Sequential replacements in a nanobody against a predicted acetyltransferase from Bacillota

The target is a predicted acetyltransferase from Bacillota, of which the sequence below may be one domain. The binder is a nanobody of 113 residues, numbered sequentially along the chain shown. All structures and binding effects described here are computed, not measured, and experiments may disagree with them.

Target sequence: MTEMSLVLPTIQHENFANDFKKEFFENGESVINGSALFDQMEYRAWLENTKKNSSPATVQPNWVVATTFFAVRKSDEKLIGMIDIRHSLDNQLLAEYGGHIGYSILPSERRKGYATQMLKLGLDYAKTLNLKKVMLGCKSNNIASQKTIVKCGGKLTEQKTYVDNTPVNIYWIEL

Starting nanobody sequence: QVQLQESGGGLVQAGGSLRLSCAASGNSISNYAMGWYRQAPGKEREFVAAINPFGNTNYADSVKGRFTISRDNAKNTVYLQMNSLKPEDTAVYYCASVNSDYWGQGTQVTVSS

Predicted complex (target, then binder):
Amino acid sequence: MTEMSLVLPTIQHENFANDFKKEFFENGESVINGSALFDQMEYRAWLENTKKNSSPATVQPNWVVATTFFAVRKSDEKLIGMIDIRHSLDNQLLAEYGGHIGYSILPSERRKGYATQMLKLGLDYAKTLNLKKVMLGCKSNNIASQKTIVKCGGKLTEQKTYVDNTPVNIYWIEL
Amino acid sequence: QVQLQESGGGLVQAGGSLRLSCAASGNSISNYAMGWYRQAPGKEREFVAAINPFGNTNYADSVKGRFTISRDNAKNTVYLQMNSLKPEDTAVYYCASVNSDYWGQGTQVTVSS
Repeated sequence: MTEMSLVLPTIQHENFANDFKKEFFENGESVINGSALFDQMEYRAWLENTKKNSSPATVQPNWVVATTFFAVRKSDEKLIGMIDIRHSLDNQLLAEYGGHIGYSILPSERRKGYATQMLKLGLDYAKTLNLKKVMLGCKSNNIASQKTIVKCGGKLTEQKTYVDNTPVNIYWIEL
Repeated sequence: QVQLQESGGGLVQAGGSLRLSCAASGNSISNYAMGWYRQAPGKEREFVAAINPFGNTNYADSVKGRFTISRDNAKNTVYLQMNSLKPEDTAVYYCASVNSDYWGQGTQVTVSS
């Protein structure tokens, strides 16, 4: 039994989502992986963007269809993570670096096993999209994310360099 | 918390049809991806069909063209219409919320020749 649910963002989440984002920024983290650019957008505009990008009929040019979830803890409904599930790699940066799945756990909630649970739920969702395998990328120095990916069946297939010379590990998970 | 209860299983002859229902209580399922899974004796539980919150559906290859998943959010219910049933479809069928790990208790479907 998992301790969290993956839910679609709603307008009722606005204050919780803004507090979530604020904690990342106050922890010195300007990028929220798996947030579908919530780290760069005002909530209501971001919410509309995620709705548009969730359907082939409305997805923006040069974007892939993606489902963005909040991870909420079942016991108290606290927003503890975000995970973004791209339905394809028909985008060069995703195919080379970002992969099918990006995610983040709220800094104060890390090292509690939530990342593993969240990724497993995301993989179950990806199976419903008829994906047979998924790609994840993470920085080579992000040991926690690497351990999470490996626990969920990830196999390292490539190590490459991003444009800023940062080493990145590429993993594939068979579904 | 969501509780899921399947119904509509039973004994049916090959070539027949059944419609399974999955009634949810406790919370609305409108924001969940919902799925049907099945487990035959001595085998692993396998994916059958799923419907996401946006209405998109996906099916295991073994049931494509024969089974249809649907949802009625007003009734908080998910359905599996099973047509052209084969003995190989015999299993316990489970309803689940894919992205929240809520499971029903299962309903038996038995297809005889």

The starting design sits on a mixed surface of the target, formed by the strand residues M4 to V7 and F69, the loop residues L8 to T10, and helical residues including S54, D124, Y125 and T128. All three binder loops take part. In CDR1, A33 packs against target Y125. In CDR2, P53 and F54 lie on target L8, F54 also reaches S54, and A50 and N58 meet T128, where the N58 side chain H-bonds to the target backbone. In CDR3, V98 packs between D124 and T128, N99 H-bonds to the L6 backbone through both its backbone and its side chain, and S100 H-bonds to S5 with its side chain and to K74 with its backbone. D101 and Y102 rest on T2 and K74. This design is the first template; each later design is compared with the template of its moment, which changes only when a design ranks above it.

The first design combines N31G in CDR1 with S100E in CDR3, and is predicted to weaken binding. In the template, binder N31 makes only slight contact with target L8 and T10, whereas S100 H-bonds to S5 and K74. The model finds no reliable pose for the pair. Glutamate is larger than serine and charged, which may not suit this polar contact, but the two effects cannot be separated. The template is unchanged.

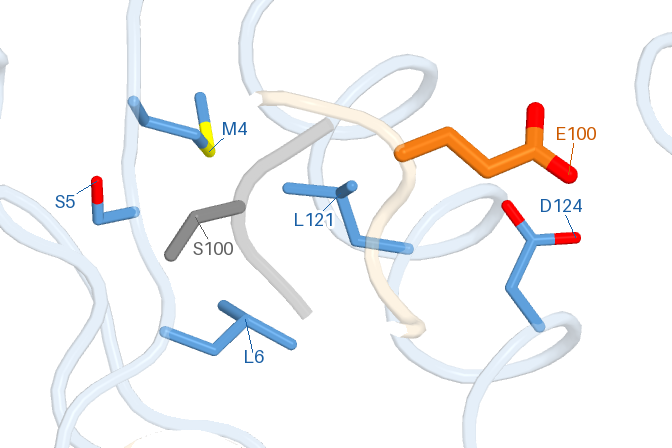
Close-up of S100E laid onto the template's pose, with the old side chain in gray, the new one in orange and target residues M4, S5, L6, L121 and D124 in blue. Dashes in these pictures mark polar contacts in a single prediction; the description keeps to bonds found in a majority of the models.

S28T, also in CDR1, is predicted to be harmless, with binding about the same as before. Binder residue 28 has no steady contact with the target either as serine or as threonine. The replacement adds one methyl group and keeps the hydroxyl, a small change at a position that seems to lie outside the interface. As it brings no gain, it is not carried forward.

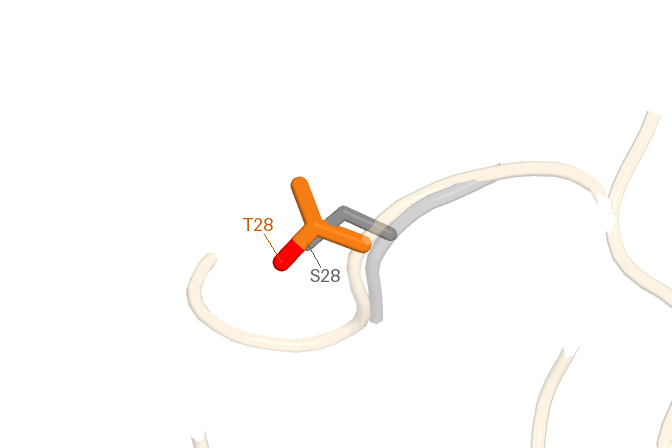
Close-up of S28T, with no target residue close enough to be drawn.

The next design carries two CDR2 replacements, A50Y and P53I, and is disfavored by the calculation. In the template, the small A50 packs on target T128 and P53 packs on L8. With both replaced, the complex is no longer placed with confidence. Tyrosine is much bulkier than alanine and may crowd the helix at T128, though P53I could contribute equally. The template stands.

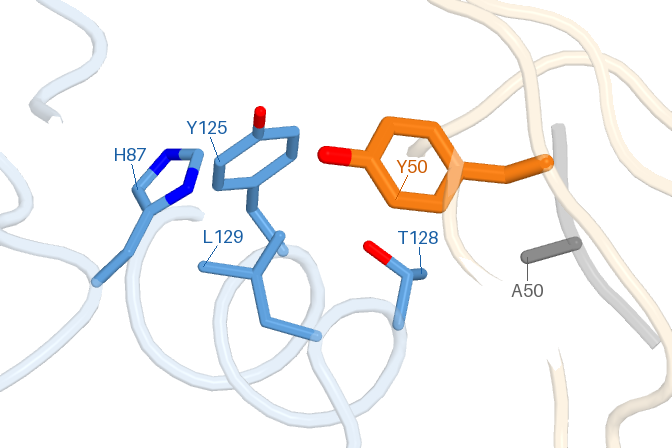
Close-up of A50Y, with target residues H87, Y125, T128 and L129.

V98Y, a single replacement in CDR3, is expected to reduce affinity. Binder V98 fills a space beside target D124 and T128 with a compact, nonpolar side chain. Tyrosine brings an aromatic ring and a hydroxyl, and the model loses its certainty about the pose. The likely reason is size, since the template's contact here is a close one between small groups. V98 is kept.

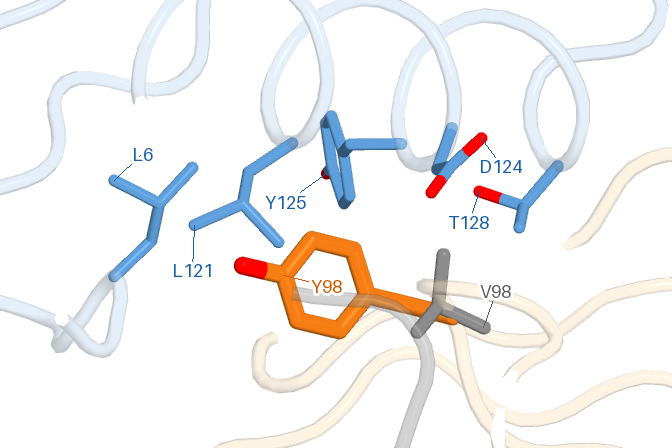
Close-up of V98Y, with target residues L6, L121, D124, Y125 and T128.

F54W in CDR2 and D101N in CDR3 are tried together, and the pair is predicted to be harmful. Binder F54 packs on target L8 and S54, while D101 rests on T2. Neither contact survives in a pose that can be trusted. Tryptophan is still aromatic but larger than phenylalanine, so a tight fit around F54 is one possible explanation; D101N, which removes a negative charge, is another. Neither replacement is retained.

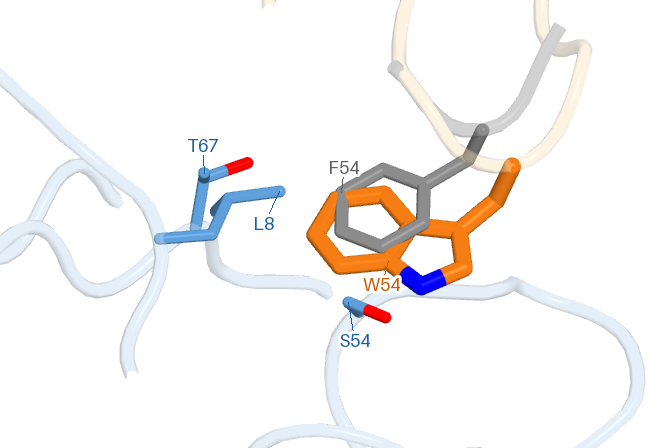
Close-up of F54W, with target residues L8, S54 and T67.

P53L and V98T together are predicted to weaken binding. The first alters the CDR2 contact with target L8, the second the CDR3 contact with D124 and T128. Threonine is close to valine in size but exchanges a methyl group for a hydroxyl, which may be less at ease in a nonpolar contact. Leucine is nonpolar but longer than proline. The pose becomes uncertain, and the contacts do not show which replacement matters more. The template remains as it was.

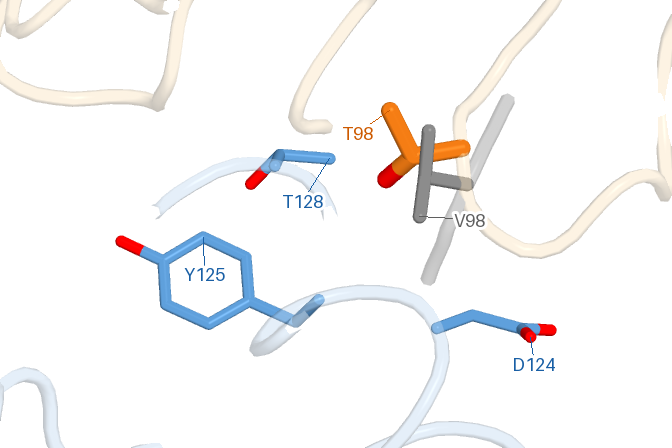
Close-up of V98T, with target residues D124, Y125 and T128.

In CDR3, S100V is combined with Y102W, and the calculation disfavors the result. The template's S100 side chain H-bonds to target S5, and Y102 packs on K74. Valine cannot form a side-chain H-bond, so the link to S5 has no replacement; this probably counts against the design. Y102W keeps an aromatic ring near K74, but its own effect is hidden by the pairing. No dependable pose is found, and both original residues stay.

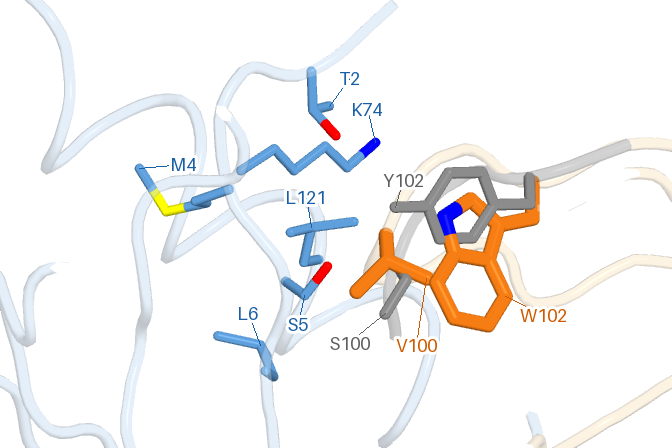
Close-up of S100V and Y102W laid onto the template's pose, with target residues T2, M4, S5, L6, K74 and L121.

A33W in CDR1 and D101L in CDR3 form the next design, which is expected to reduce affinity. Binder A33 is a small residue packed on target Y125, and D101 lies against T2. Tryptophan is the largest side chain available and may not fit where alanine does, while leucine replaces a charged group with a greasy one. The binding pose is again unclear, and so is the share of each replacement. The template does not change.

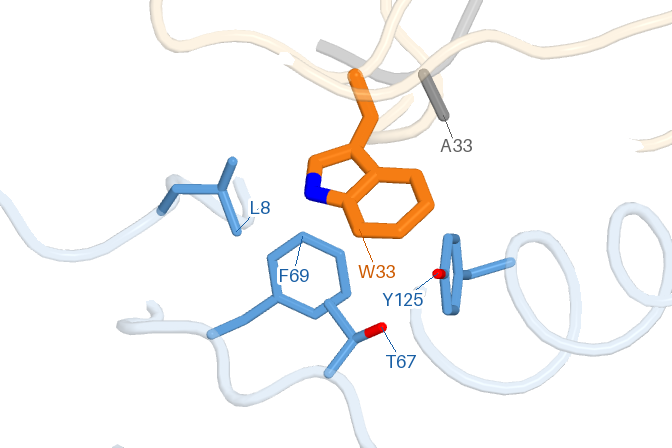
Close-up of A33W, with target residues L8, T67, F69 and Y125.

F54Y and N58G, both in CDR2, are together predicted to be harmful. F54 packs on target L8 and S54; the N58 side chain packs on T128 and H-bonds to its backbone. Glycine has no side chain with which to keep that H-bond, a plausible cost. F54Y adds a hydroxyl to a ring that meets a nonpolar leucine, and may add a cost of its own. The model cannot settle the complex, and neither replacement is adopted.

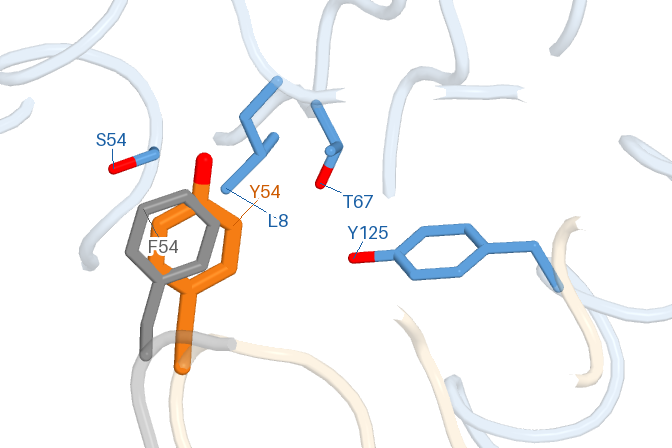
Close-up of F54Y, with target residues L8, S54, T67 and Y125.

V98Q, tested alone, is predicted to weaken binding. The template's valine packs on target D124 and T128. Glutamine is longer and polar, and no pose emerges with confidence. An uncharged polar group probably gains too little here to repay the loss of a compact nonpolar contact. V98 therefore stays in the template.

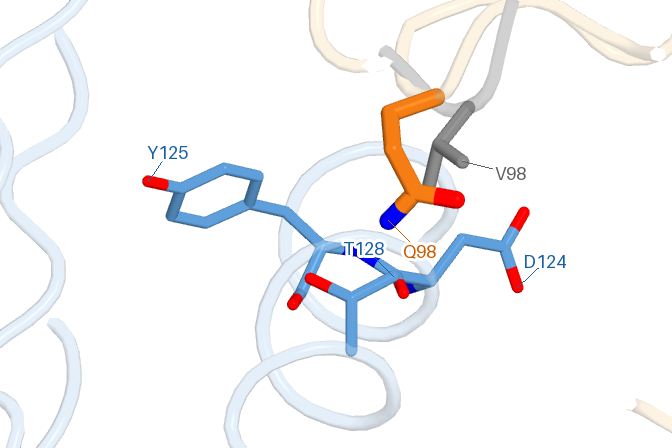
Close-up of V98Q laid onto the template's pose, with target residues D124, Y125 and T128.

S100P and D101E change neighboring residues in CDR3, and the design is disfavored by the calculation. Proline removes the hydroxyl with which binder S100 H-bonds to target S5, and it also stiffens the backbone, which in the template H-bonds to K74. D101E keeps the negative charge near T2 but lengthens the side chain. The loss of the serine's H-bonding is a reasonable explanation for the unreliable pose, though not an isolated one. The template is retained.

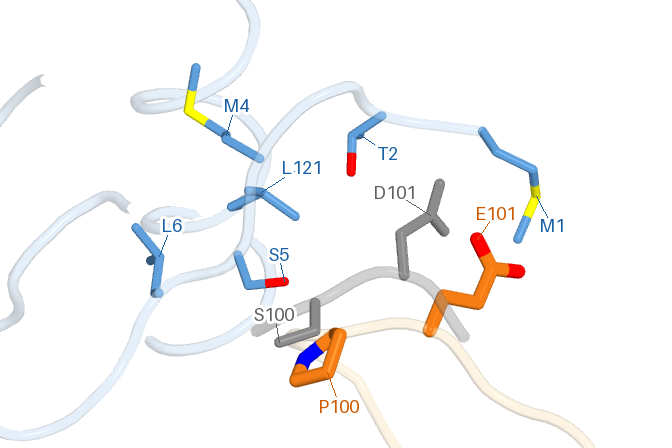
Close-up of S100P and D101E, with target residues M1, T2, M4, S5, L6 and L121.

N52D in CDR2 and N99G in CDR3 are together expected to enhance affinity by a large margin. The new contacts do not simply add up: D52 touches target Y125 only lightly, and G99 gives up its side-chain contacts with L6 and F69 while keeping the backbone-to-backbone H-bond to L6. S100 also loses its H-bond to S5. In return, binder N31 packs on V7 and H-bonds to the L8 backbone through both backbone and side chain. The smaller glycine may let the binder settle closer, but the pair is not separated. Both replacements enter the template.

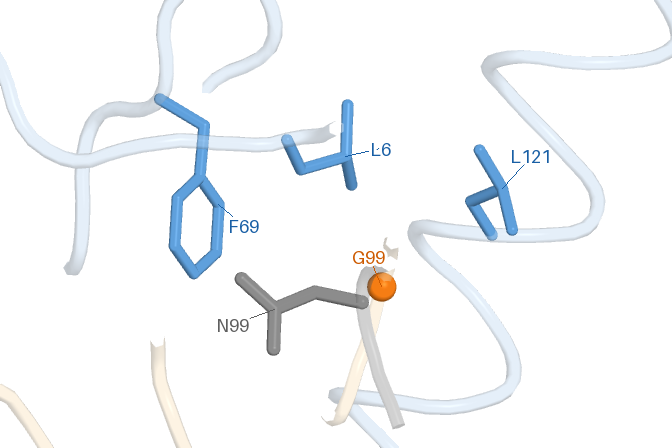
Close-up of N99G, with target residues L6, F69 and L121.

On this new template, A50K and N58W are predicted to be strongly harmful. The local contacts look richer: K50 packs on target Y125 and T128 and H-bonds to T128, and W58 packs on H87 and L129. Elsewhere, N31 loses its side-chain H-bond to the L8 backbone, and Y59 loses its backbone H-bond to N130. Two large side chains may push CDR2 away from its earlier position, at a cost beyond the new contacts. The template keeps A50 and N58.

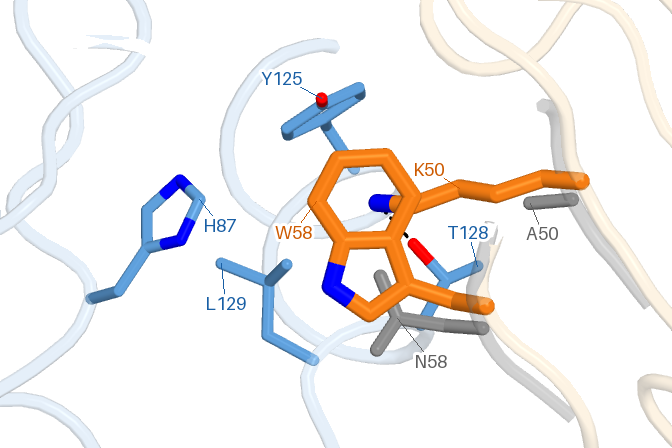
Close-up of A50K and N58W, with target residues H87, Y125, T128 and L129.

N56D, a single CDR2 replacement, is predicted to weaken binding greatly. In the template, the N56 side chain H-bonds to the backbone of target S54; D56 makes only slight contact with S54 and S55. N31 also loses its packing on V7 and its side-chain H-bond to L8. Aspartate is almost the same size as asparagine but carries a negative charge and lacks the amide, so the chemistry of the group, not its bulk, is the likely cause. N56 remains.

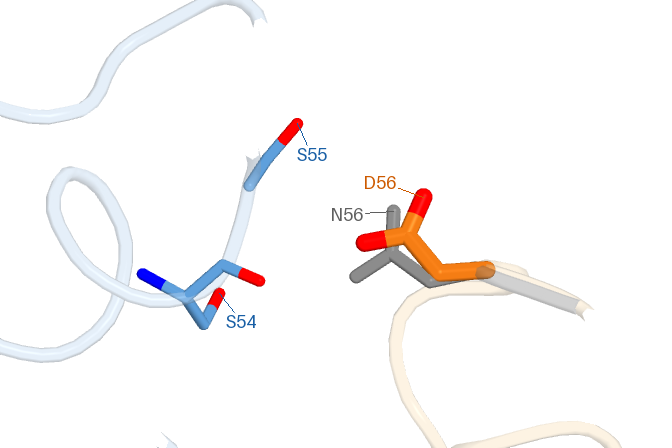
Close-up of N56D, with target residues S54 and S55.

V98I and D101S, both in CDR3, are together favored by the calculation. I98 keeps the packing on target Y125 and T128 with a slightly larger, still nonpolar side chain. S101 touches T2 and L121 only lightly. In CDR2, the N56 side chain gains an H-bond to S54 and N58 H-bonds to the T128 backbone, although N31 loses its side-chain H-bond to L8. Better nonpolar filling by isoleucine may help, but D101S is not tested apart from it. Both are carried forward.

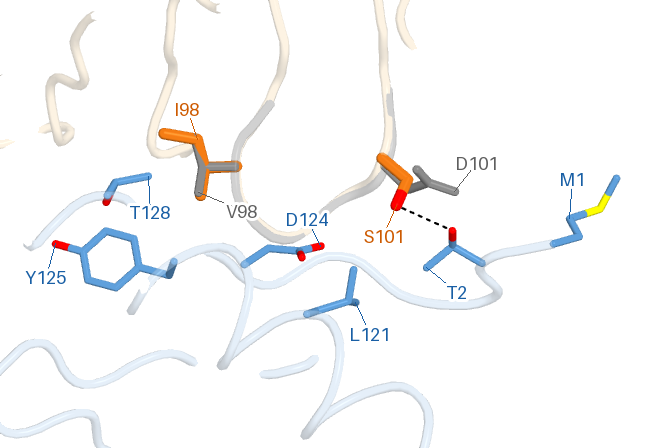
Close-up of V98I and D101S, with target residues M1, T2, L121, D124, Y125 and T128.

F54V in CDR2 and G99P in CDR3 are expected to reduce affinity severely. Binder F54 packs on target L8, K51 and S54, and G99 holds a backbone-to-backbone H-bond with L6. Valine is smaller and not aromatic, so it covers less surface. Proline is rigid and has no backbone N–H, which may disturb the pairing with L6. Either could explain why the pose is lost, and the template is left alone.

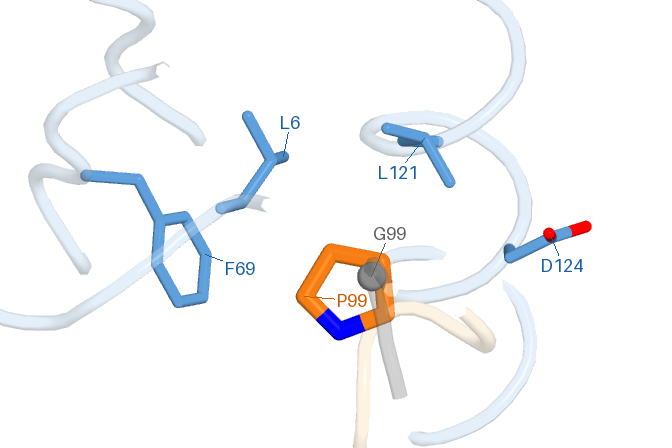
Close-up of G99P, with target residues L6, F69, L121 and D124.

P53A, a single replacement in CDR2, is predicted to strengthen binding. The alanine still packs on target L8, as the proline does. Around it, binder A33 gains contact with F69, and D52 now packs on L8. A smaller, less rigid residue may let the loop settle more closely on the target, which would agree with these gains. P53A joins the template.

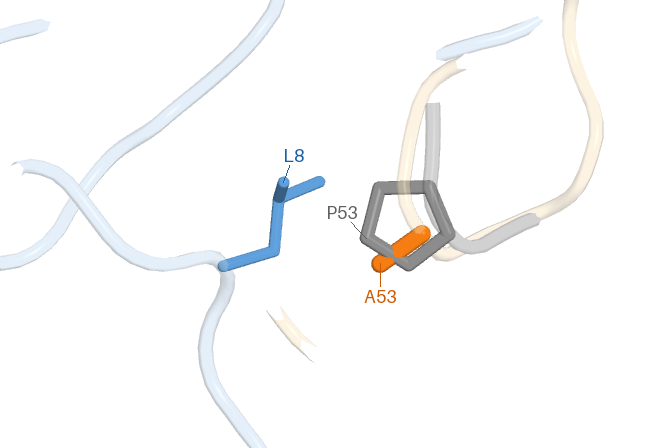
Close-up of P53A, with target residue L8.

This last template is the best design overall, and is predicted to bind far better than the starting nanobody. It carries N52D, P53A, V98I, N99G and D101S, and its interface is modelled with confidence.

Final nanobody sequence: QVQLQESGGGLVQAGGSLRLSCAASGNSISNYAMGWYRQAPGKEREFVAAIDAFGNTNYADSVKGRFTISRDNAKNTVYLQMNSLKPEDTAVYYCASIGSSYWGQGTQVTVSS

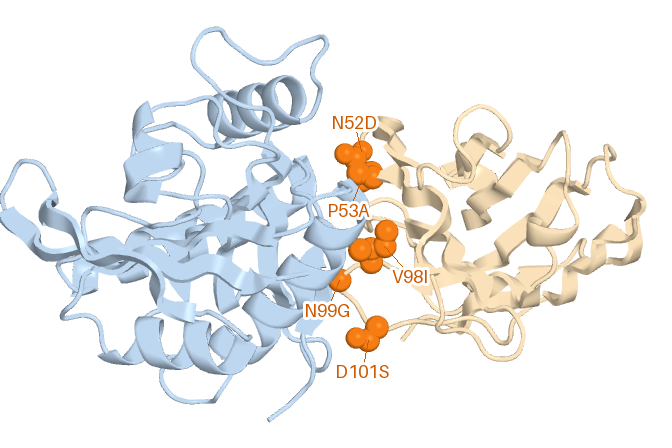
The whole final complex, with the target in pale blue, the binder in pale orange and the side chains that differ from the start as orange spheres.

Taken together, the predictions favor a binder that meets this target with small residues at close contacts, one aromatic residue in CDR2 and a few well-placed polar groups. At position 98, facing Y125 and T128, they favor a compact nonpolar side chain: valine serves and isoleucine appears in a better design, while tyrosine and glutamine fail alone and threonine fails in a pair. At 53, against L8, alanine is favored over proline; isoleucine and leucine appear only in failing pairs. Phenylalanine is the safest choice at 54, since tryptophan, tyrosine and valine all occur in disfavored designs, though never alone. Small residues also seem best at 33 and 50.

Among the polar positions, N56 has the clearest support, because aspartate alone is strongly disfavored there. Asparagine at 58 and serine at 100 are worth keeping, although their replacements were tested only in company. At 99, glycine preserves the backbone H-bond to L6 and belongs to the most helpful pair, while proline is best avoided. N31 is best kept for its backbone H-bond to L8. The separate values of N52D and D101S remain open. Finally, added local contacts are a poor guide by themselves: A50K with N58W gains several, yet is predicted to bind far less well.